# Tuning a minibinder against a Halorhabdus MoaD family protein

The target is a MoaD family protein from Halorhabdus.

Target sequence: MDVSWKLFATLREAAGQAEVQVAVGTDGTVADALEELLEEYPTLETDALDGNELRAHISVVHNGVRIDEPLASDRELADGDELALLPPLSGG

Starting binder sequence: GLITIDELKNILSDQLGGNGVTKVEYDSDTGEFILTAKDGKKFKLKVAVDDAEKDPYSLTIESPIDDDLRETLEYILKEIINEINNQ

Structure prediction before any mutation:
Amino acid sequence: MDVSWKLFATLREAAGQAEVQVAVGTDGTVADALEELLEEYPTLETDALDGNELRAHISVVHNGVRIDEPLASDRELADGDELALLPPLSGG
Amino acid sequence: GLITIDELKNILSDQLGGNGVTKVEYDSDTGEFILTAKDGKKFKLKVAVDDAEKDPYSLTIESPIDDDLRETLEYILKEIINEINNQ
């Protein structure tokens, strides 16, 4: 199934696109979609990851709902779902 | 139903805290919320309520803000406002 990622600010610049589709299995989770995003766009790692964890105040939203622990989330996806990877509001 | 300013303040604090907002204040003289980020940067939001509208609540950004930050903040605020207007 295909799901879309909306990317903002420095995350959009790192990926080179404002919106990206990734493919996951039929039982795909938010964690699976995030791992696929980072695998396809490894330039995101500097801005989104601190080691093997998401940076502080980076957040993931799935269909308007914020996701706890996105890299470990078992929240299931449906085809055509929208995800957002949101940067911190600080840092100007 | 309609929510109070204190309830809206709490919703803003909870939702924006995930993206680095550490303080939310309300100025009853101006009708604005003042958001403080962890780096000390401040953002002002105007709340409007029109009981006659289908979607009675709106939030608008009332301070100068970098375009990238504005787009990010508008996405989060739209999500919050949609939730509030559907309750």
């Amino acid at each position: 199934m295909d799901v879309s990622w909306k990317l903002f600010a420095t995350l959009r610049e790192a990926a080179g696109q404002a919106e990206v589709q990734v493919a996951v299995g039929t039982d795909g989770t938010v964690a699976d979609a995030l791992e696929e995003l980072l695998e396809e766009y490894p330039t995101l790692e500097t801005d989104a990851l601190d080691g093997n964890e998401l940076r502080a105040h980076i957040s993931v939203v799935h269909n308007g709902v914020r996701i706890d622990e996105p890299l470990a989330s078992d929240r299931e996806l449906a085809d055509g779902d929208e995800l957002a990877l949101l940067p911190p509001l600080s840092g100007g | 139903g309609l929510i109070t300013i204190d309830e809206l303040k709490n919703i803003l604090s909870d939702q924006l805290g995930g993206n680095g907002v550490t303080k939310v204040e309300y100025d009853s003289d101006t009708g604005e919320f003042i958001l403080t980020a962890k780096d000390g940067k401040k953002f002002k939001l105007k709340v409007a309520v029109d009981d006659a509208e289908k979607d009675p609540y709106s939030l608008t950004i009332e301070s100068p803000i970098d375009d990238d930050l504005r787009e990010t903040l508008e996405y989060i605020l739209k999500e919050i406002i949609n939730e509030i207007n559907n309750q």

All structures and outcomes here are computed predictions, and none has been confirmed by experiment.

## Step 1: Leu73→Ile

Would you expect Leu73→Ile in the binder to destabilise the complex? Yes, the complex is predicted to be less stable, so the starting design remains the current lead.

Leu73, on the binder's second helix, rests against target Leu89. The isoleucine variant cannot be placed reliably on the target, so its contacts are unknown. Branching closer to the backbone may fit this spot poorly.

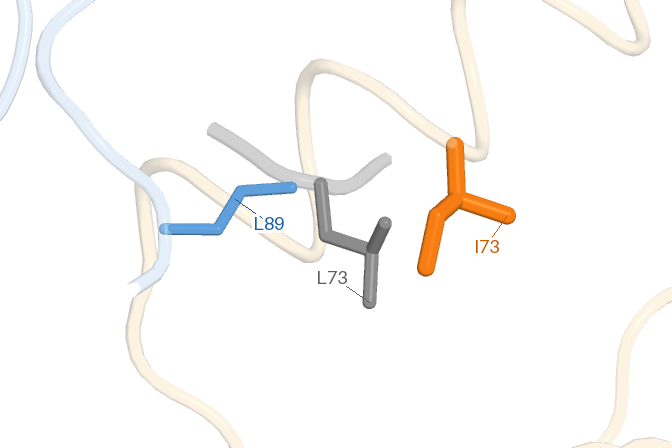
Leu73→Ile overlaid on the earlier design's pose, with the old side chain gray, the new one orange and target Leu89 blue. Dashes in these pictures mark polar contacts in a single prediction; the text goes by what most predictions agree on, which may be fewer bonds.

## Step 2: Lys38→Thr, Lys41→Ser and Glu79→Ile

If the binder carried Lys38→Thr, Lys41→Ser and Glu79→Ile, would its predicted binding get stronger? Yes, it would, and this variant becomes the current lead.

On the second helix, Glu79 lies against target Gly64, while Ile79 also reaches target Val61. Binder Tyr75 gains contact with that valine and a hydrogen bond to target Glu82. Binder Thr38 and Ser41 only graze the target. A nonpolar side chain plausibly suits the valine better than a charge does, but this step cannot separate the three mutations.

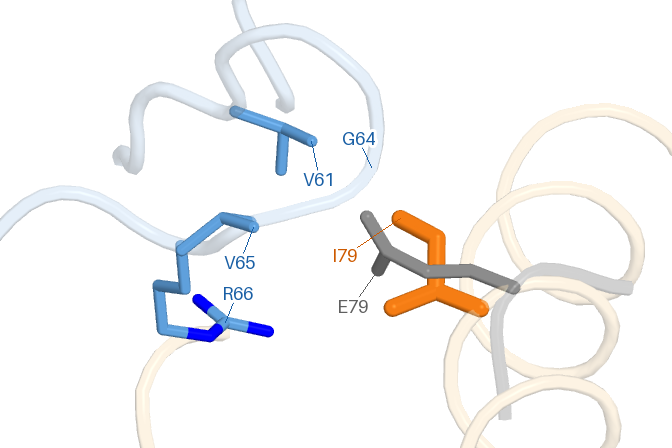
Glu79→Ile with target Val61, Gly64, Val65 and Arg66.

## Step 3: Ile76→Gln

How would binding shift if the binder took on Ile76→Gln? It is predicted to weaken, and the mutation is dropped.

Ile76, on the second helix, touches target Leu86 and Leu89. Glutamine keeps the first contact and hydrogen-bonds to target Arg66, but loses Leu89, while binder Tyr75 loses target Val61. The new polar bond apparently cannot repay the lost hydrophobic packing.

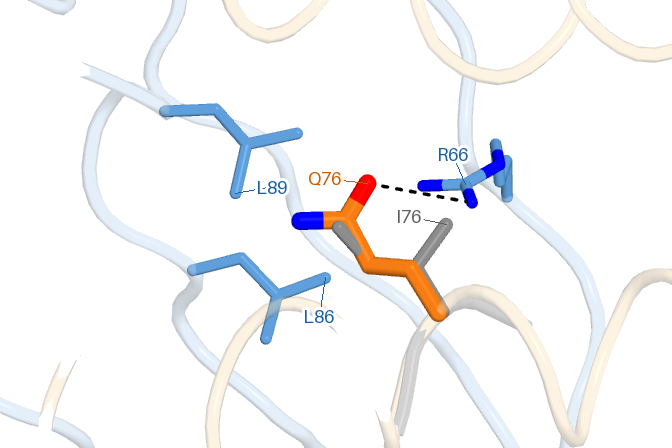
Ile76→Gln with target Arg66, Leu86 and Leu89.

## Step 4: Gly20→Asp, Phe43→Val and Leu73→Met

Could Gly20→Asp, Phe43→Val and Leu73→Met weaken the interaction? Yes, they are predicted to, so the current lead stays.

In a binder loop, Asp20 keeps glycine's backbone hydrogen bond to target His57 and adds packing and hydrogen bonds along target Pro88 to Ser90. However, binder Asn19 loses its bonds to the backbone of target His57 and Pro87. Val43 gives up a faint contact with target Leu89, which Met73 still touches. Extra contacts need not make a better design, though the mutation responsible here is unclear.

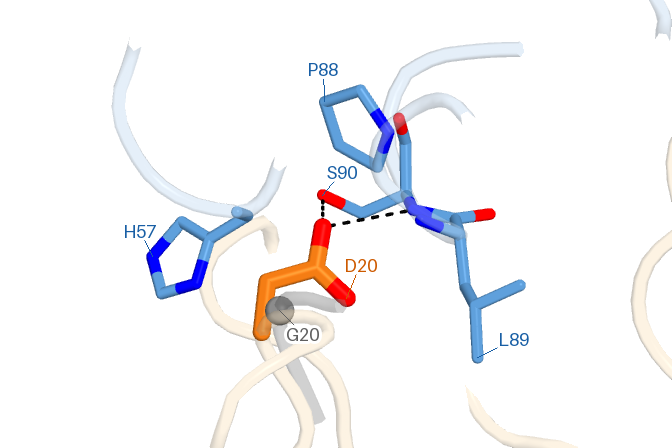
Gly20→Asp with target His57, Pro88, Leu89 and Ser90.

## Step 5: Asn19→Thr and Leu73→Tyr

What do Asn19→Thr and Leu73→Tyr do to binding? They impair it in the prediction, and neither is kept.

Asn19, on the first helix, hydrogen-bonds to target Ser59, Arg66 and the backbone of His57, Leu86 and Pro87. Threonine retains only the packing and backbone pairing with target Leu89. Tyr73 still touches that leucine and adds a bond to its backbone, while binder Leu69 loses touch with it. Losing the asparagine's network is a plausible cause, although the bulky tyrosine may contribute.

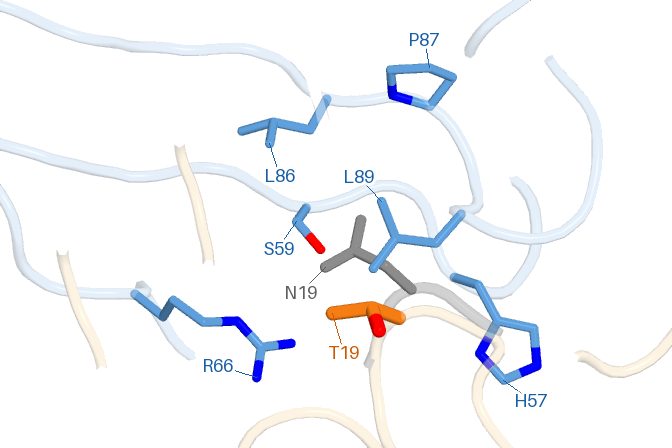
Asn19→Thr with target His57, Ser59, Arg66, Leu86, Pro87 and Leu89.

## Step 6: Tyr75→Lys

Imagine a binder that differs from the current lead only by Tyr75→Lys. How would its affinity compare? Its predicted affinity is far lower, and it is set aside.

From the second helix, Tyr75 covers target Phe8, Val61, Ala84 and Leu86 and hydrogen-bonds to Glu82. Lysine keeps only Phe8 and Leu86. Elsewhere, binder Asn19 loses bonds to the target backbone, and binder Asp68 gains a salt bridge to target Arg12. A slender, charged chain seems a poor substitute for a ring on this largely hydrophobic patch.

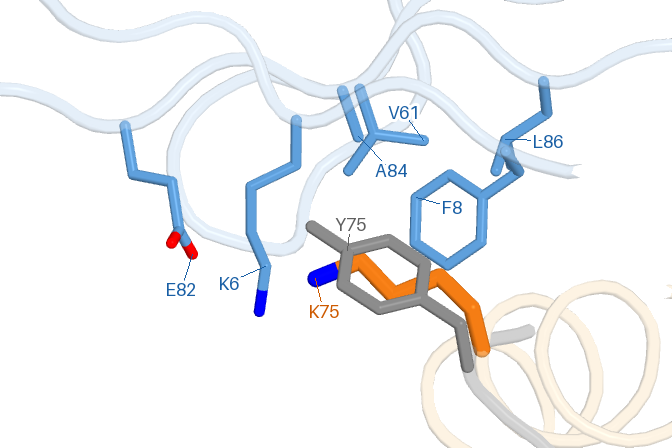
Tyr75→Lys with target Lys6, Phe8, Val61, Glu82, Ala84 and Leu86.

## Step 7: Gly18→Pro, Leu69→Thr and Tyr75→Phe

Would you expect Gly18→Pro, Leu69→Thr and Tyr75→Phe to destabilise the complex? No, computed stability is about the same, and the current lead stands.

Phe75 preserves tyrosine's packing without the bond to target Glu82, suggesting that the ring matters more than the hydroxyl. Pro18 engages target His57 and Arg66, which glycine only brushes, and Thr69 trades target Leu89 for a bond to the Ser90 backbone. Binder Asn19 again loses bonds to the target backbone, so gains and losses may be cancelling.

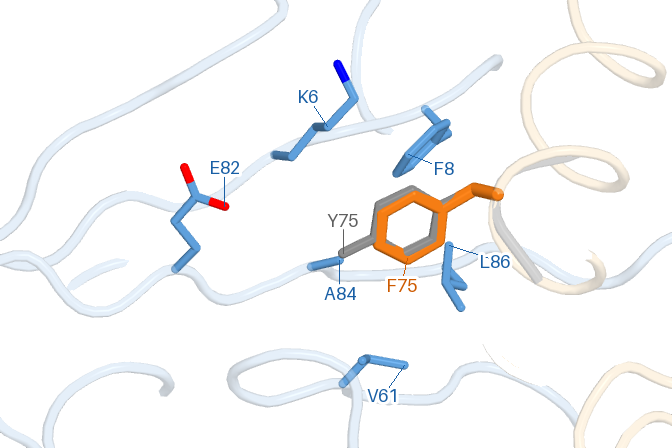
Tyr75→Phe with target Lys6, Phe8, Val61, Glu82, Ala84 and Leu86.

## Step 8: Thr38→Asn

If the binder carried Thr38→Asn, would it bind more strongly? No, predicted binding stays about the same, so threonine remains.

This loop residue skims target His57 and Ser90 as threonine, and only His57 as asparagine. Binder Gln15 picks up a hydrogen bond to target Arg66, with no evident benefit. Position 38 looks peripheral.

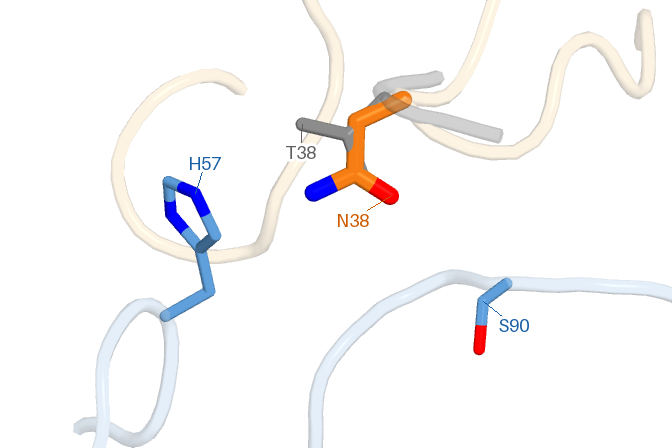
Thr38→Asn with target His57 and Ser90.

## Step 9: Gly20→Gln, Asp39→Gln and Ile79→Val

How would binding shift with Gly20→Gln, Asp39→Gln and Ile79→Val? It is predicted to weaken sharply, and all three are discarded.

Gln20 bonds to target Ser59 and the Leu89 backbone in place of His57. Next door, binder Asn19 loses its bonds to the backbone of target His57, Pro87 and Leu89. Gln39 still touches target Ser90, while the shorter Val79 no longer reaches target Val61. As in step 4, a side chain at position 20 may disturb Asn19, though neither step tests it alone.

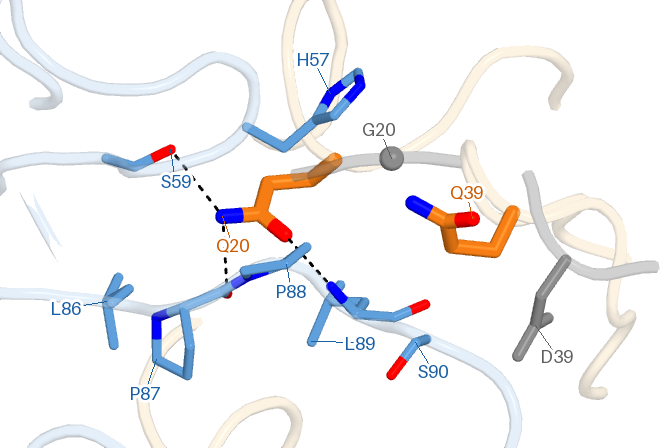
Gly20→Gln and Asp39→Gln with target His57, Ser59 and Leu86 through Ser90.

## Step 10: Asp39→Gln, Tyr75→Asn and Ile79→Phe

Could Asp39→Gln, Tyr75→Asn and Ile79→Phe weaken the interaction? Yes, the predicted loss is large, and the current lead is unchanged.

In the current lead, Asp39 meets target Ser90, while Tyr75 and Ile79 cover the surface around target Val61. The variant yields no trustworthy arrangement to compare. Removing the ring at position 75 would fit the loss in step 6, but the other mutations may share the blame.

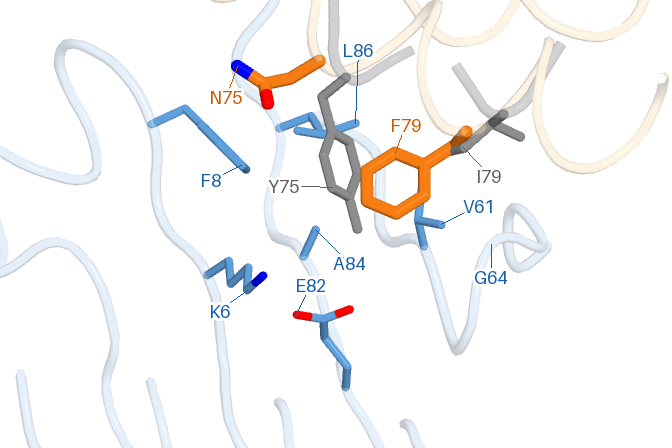
Tyr75→Asn and Ile79→Phe with target Phe8, Val61, Gly64, Glu82, Ala84 and Leu86.

## Step 11: Asp68→Met, Glu71→Trp and Thr72→Leu

What do Asp68→Met, Glu71→Trp and Thr72→Leu mean for binding? They are predicted to impair it severely, and none is carried forward.

Along the second helix, Asp68 touches target Ala9, Glu71 touches target Phe8 and forms a salt bridge with Arg12, and Thr72 nestles among target Phe8, Pro87 and Leu89. The variant's placement is uncertain. Although it removes a negative charge near target Glu13, it also forfeits the salt bridge, and its larger side chains may crowd the interface.

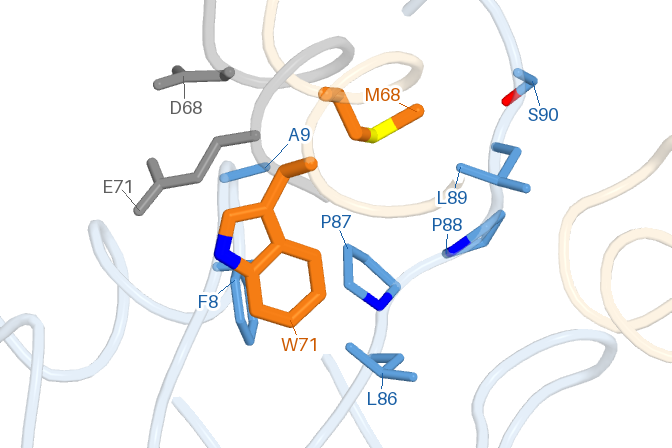
Glu71→Trp and Asp68→Met overlaid on the earlier design's pose, with target Phe8, Ala9 and Leu86 through Ser90.

## Step 12: Gly18→Ile

Imagine the current lead with only Gly18→Ile changed. How would its affinity compare? Predicted affinity is higher, making this the current lead.

Gly18, on the first helix, hardly meets the target. Isoleucine lies against target Arg66, and its backbone hydrogen-bonds to target His57. Binder Gln15 also gains a bond to that arginine, while binder Ile79 loses target Gly64. Arginine has a long, partly nonpolar side chain, so packing against it plausibly helps.

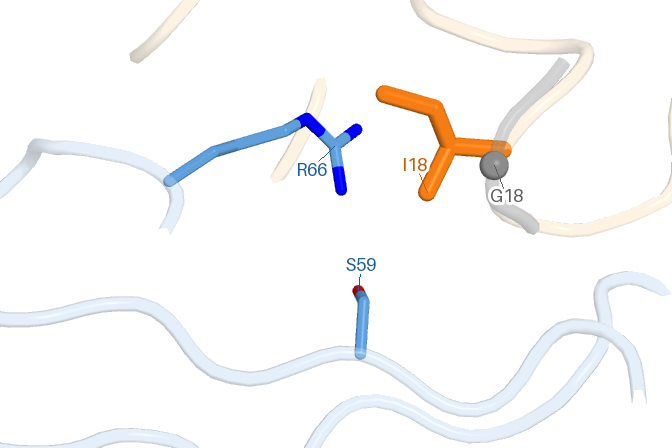
Gly18→Ile with target Ser59 and Arg66.

## Step 13: Asp39→His and Ser41→Gln

Would you expect Asp39→His and Ser41→Gln to destabilise the complex? No, modelled stability is similar, and the pair is not adopted.

The binder's loop residue Asp39 touches target Ser90 and bonds to the Gly91 backbone, whereas histidine merely brushes Ser90. On the third strand, Gln41 keeps serine's bond to target Gly91. This edge of the interface appears tolerant.

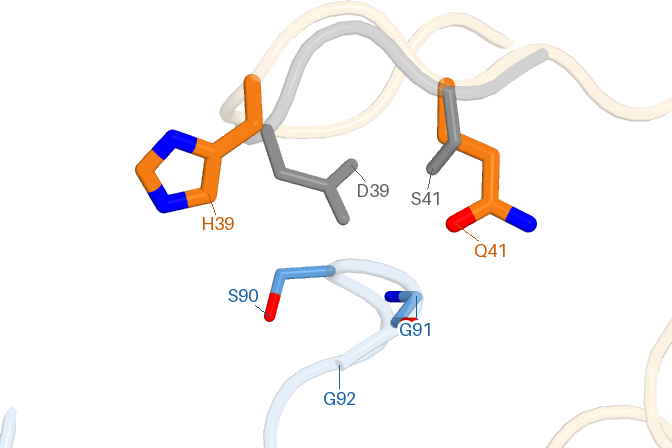
Asp39→His and Ser41→Gln with target Ser90, Gly91 and Gly92.

## Step 14: Leu16→Met, Asp39→Val and Ile76→Glu

If the binder carried Leu16→Met, Asp39→Val and Ile76→Glu, would binding get stronger? No, it is predicted to be far weaker, so the current lead holds.

Before the change, Leu16 grazes target Leu89, Asp39 meets target Ser90 and Gly91, and Ile76 sits against target Leu86 and Leu89. Afterwards, no dependable binding geometry emerges. A charge against those leucines is a likely culprit, given step 3, but it is not tested separately.

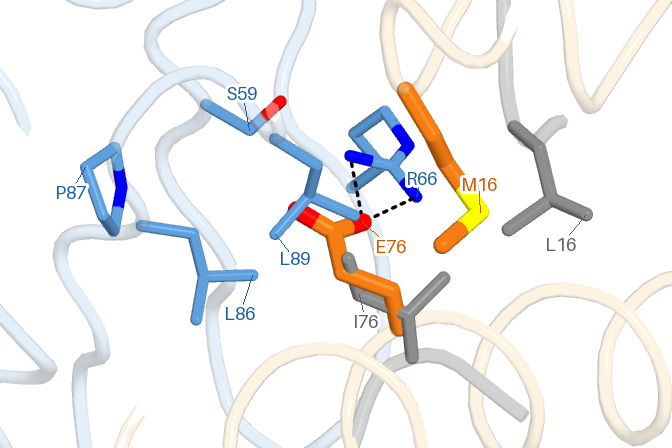
Ile76→Glu and Leu16→Met with target Ser59, Arg66, Leu86, Pro87 and Leu89.

## Step 15: Thr38→Lys

How would binding shift if the binder took on Thr38→Lys? The prediction hardly shifts, and Thr38 stays.

Either residue only skims target His57, though binder Gly17 gains a backbone bond to it in the variant. Since restoring the original lysine makes little difference, the gain in step 2 probably owes more to Ser41, Ile79 or both.

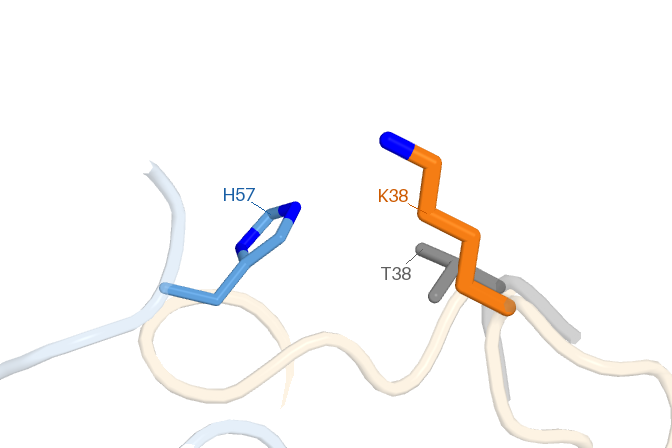
Thr38→Lys with target His57.

## Step 16: Leu12→Ile and Asp66→Ser

Could Leu12→Ile and Asp66→Ser weaken the interaction? Unlikely: they are predicted to strengthen it, and both join the current lead.

Position 12, on the first helix, makes no lasting target contact before or after. In a loop, Asp66 just brushes target Gly91, and serine loses even that. The contacts do not explain this improvement.

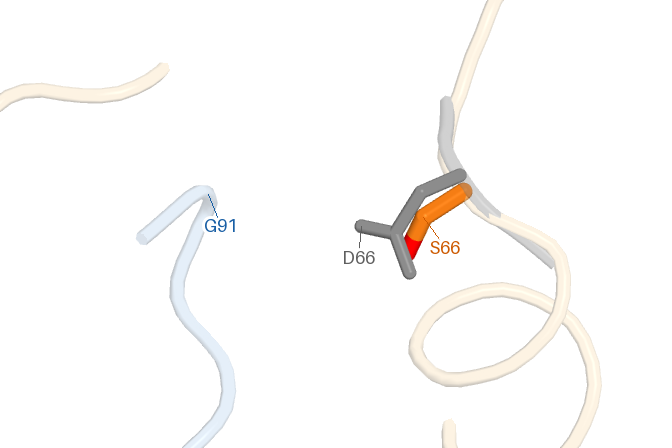
Asp66→Ser with target Gly91.

## Step 17: Ile18→Gly, Ala37→Val and Glu71→Gln

What do Ile18→Gly, Ala37→Val and Glu71→Gln do to binding? They impair predicted binding, so the current lead is retained.

Gly18 gives up the packing on target Arg66 and the bond to target His57. Gln71 loses target Phe8 and replaces the salt bridge to Arg12 with a hydrogen bond. New contacts, including binder Val37 against target Leu89 and a salt bridge from binder Asp68 to target Arg12, apparently do not compensate. Undoing step 12 probably accounts for some of the loss.

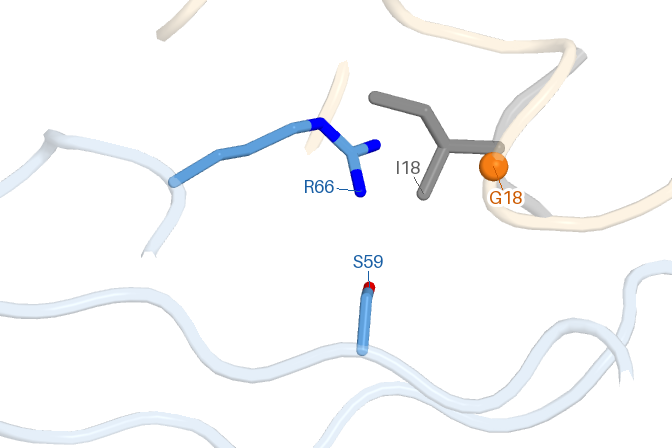
Ile18→Gly with target Ser59 and Arg66.

## The resulting design

The best design comes from step 16 and carries Leu12→Ile, Gly18→Ile, Lys38→Thr, Lys41→Ser, Asp66→Ser and Glu79→Ile. It is predicted to bind far better than the start, with a confidently modelled interface.

Final binder sequence: GLITIDELKNIISDQLGINGVTKVEYDSDTGEFILTATDGSKFKLKVAVDDAEKDPYSLTIESPISDDLRETLEYILKIIINEINNQ

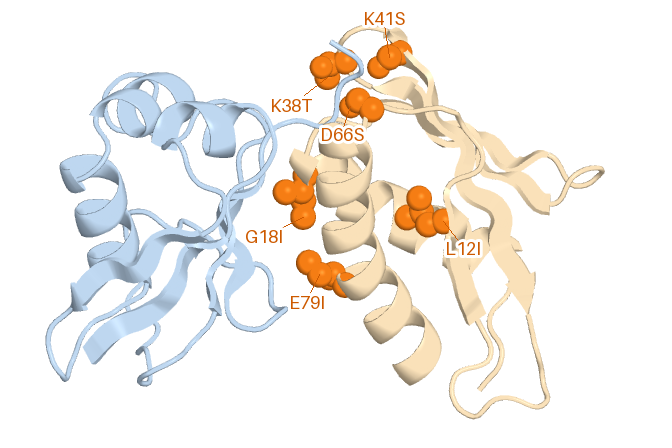
The whole final complex, with the target pale blue, the binder pale orange and side chains that differ from the start as orange spheres.

## What this target wants from a binder

On the binder's second helix, the predictions favor an aromatic ring at position 75 over target Phe8, Val61, Ala84 and Leu86. Around it they favor nonpolar side chains: Leu73 against target Leu89, Ile76 against target Leu86 and Leu89, and probably Ile79 against target Val61. Glu71, paired with target Arg12, and the compact Thr72 look worth keeping, though neither is tested alone.

Around the end of the first helix, they favor isoleucine at 18 against target Arg66, asparagine at 19 for its hydrogen bonds, and probably glycine at 20 to leave it room. Binder position 38 accepts varied polar residues, and 39 and 41 appear to have some latitude.

The predictions argue against trading the ring at 75 for a polar or charged chain, putting polarity or charge at 76, or reshaping Leu73. They also disfavor adding bulky hydrophobic residues at 68, 71 and 72 together.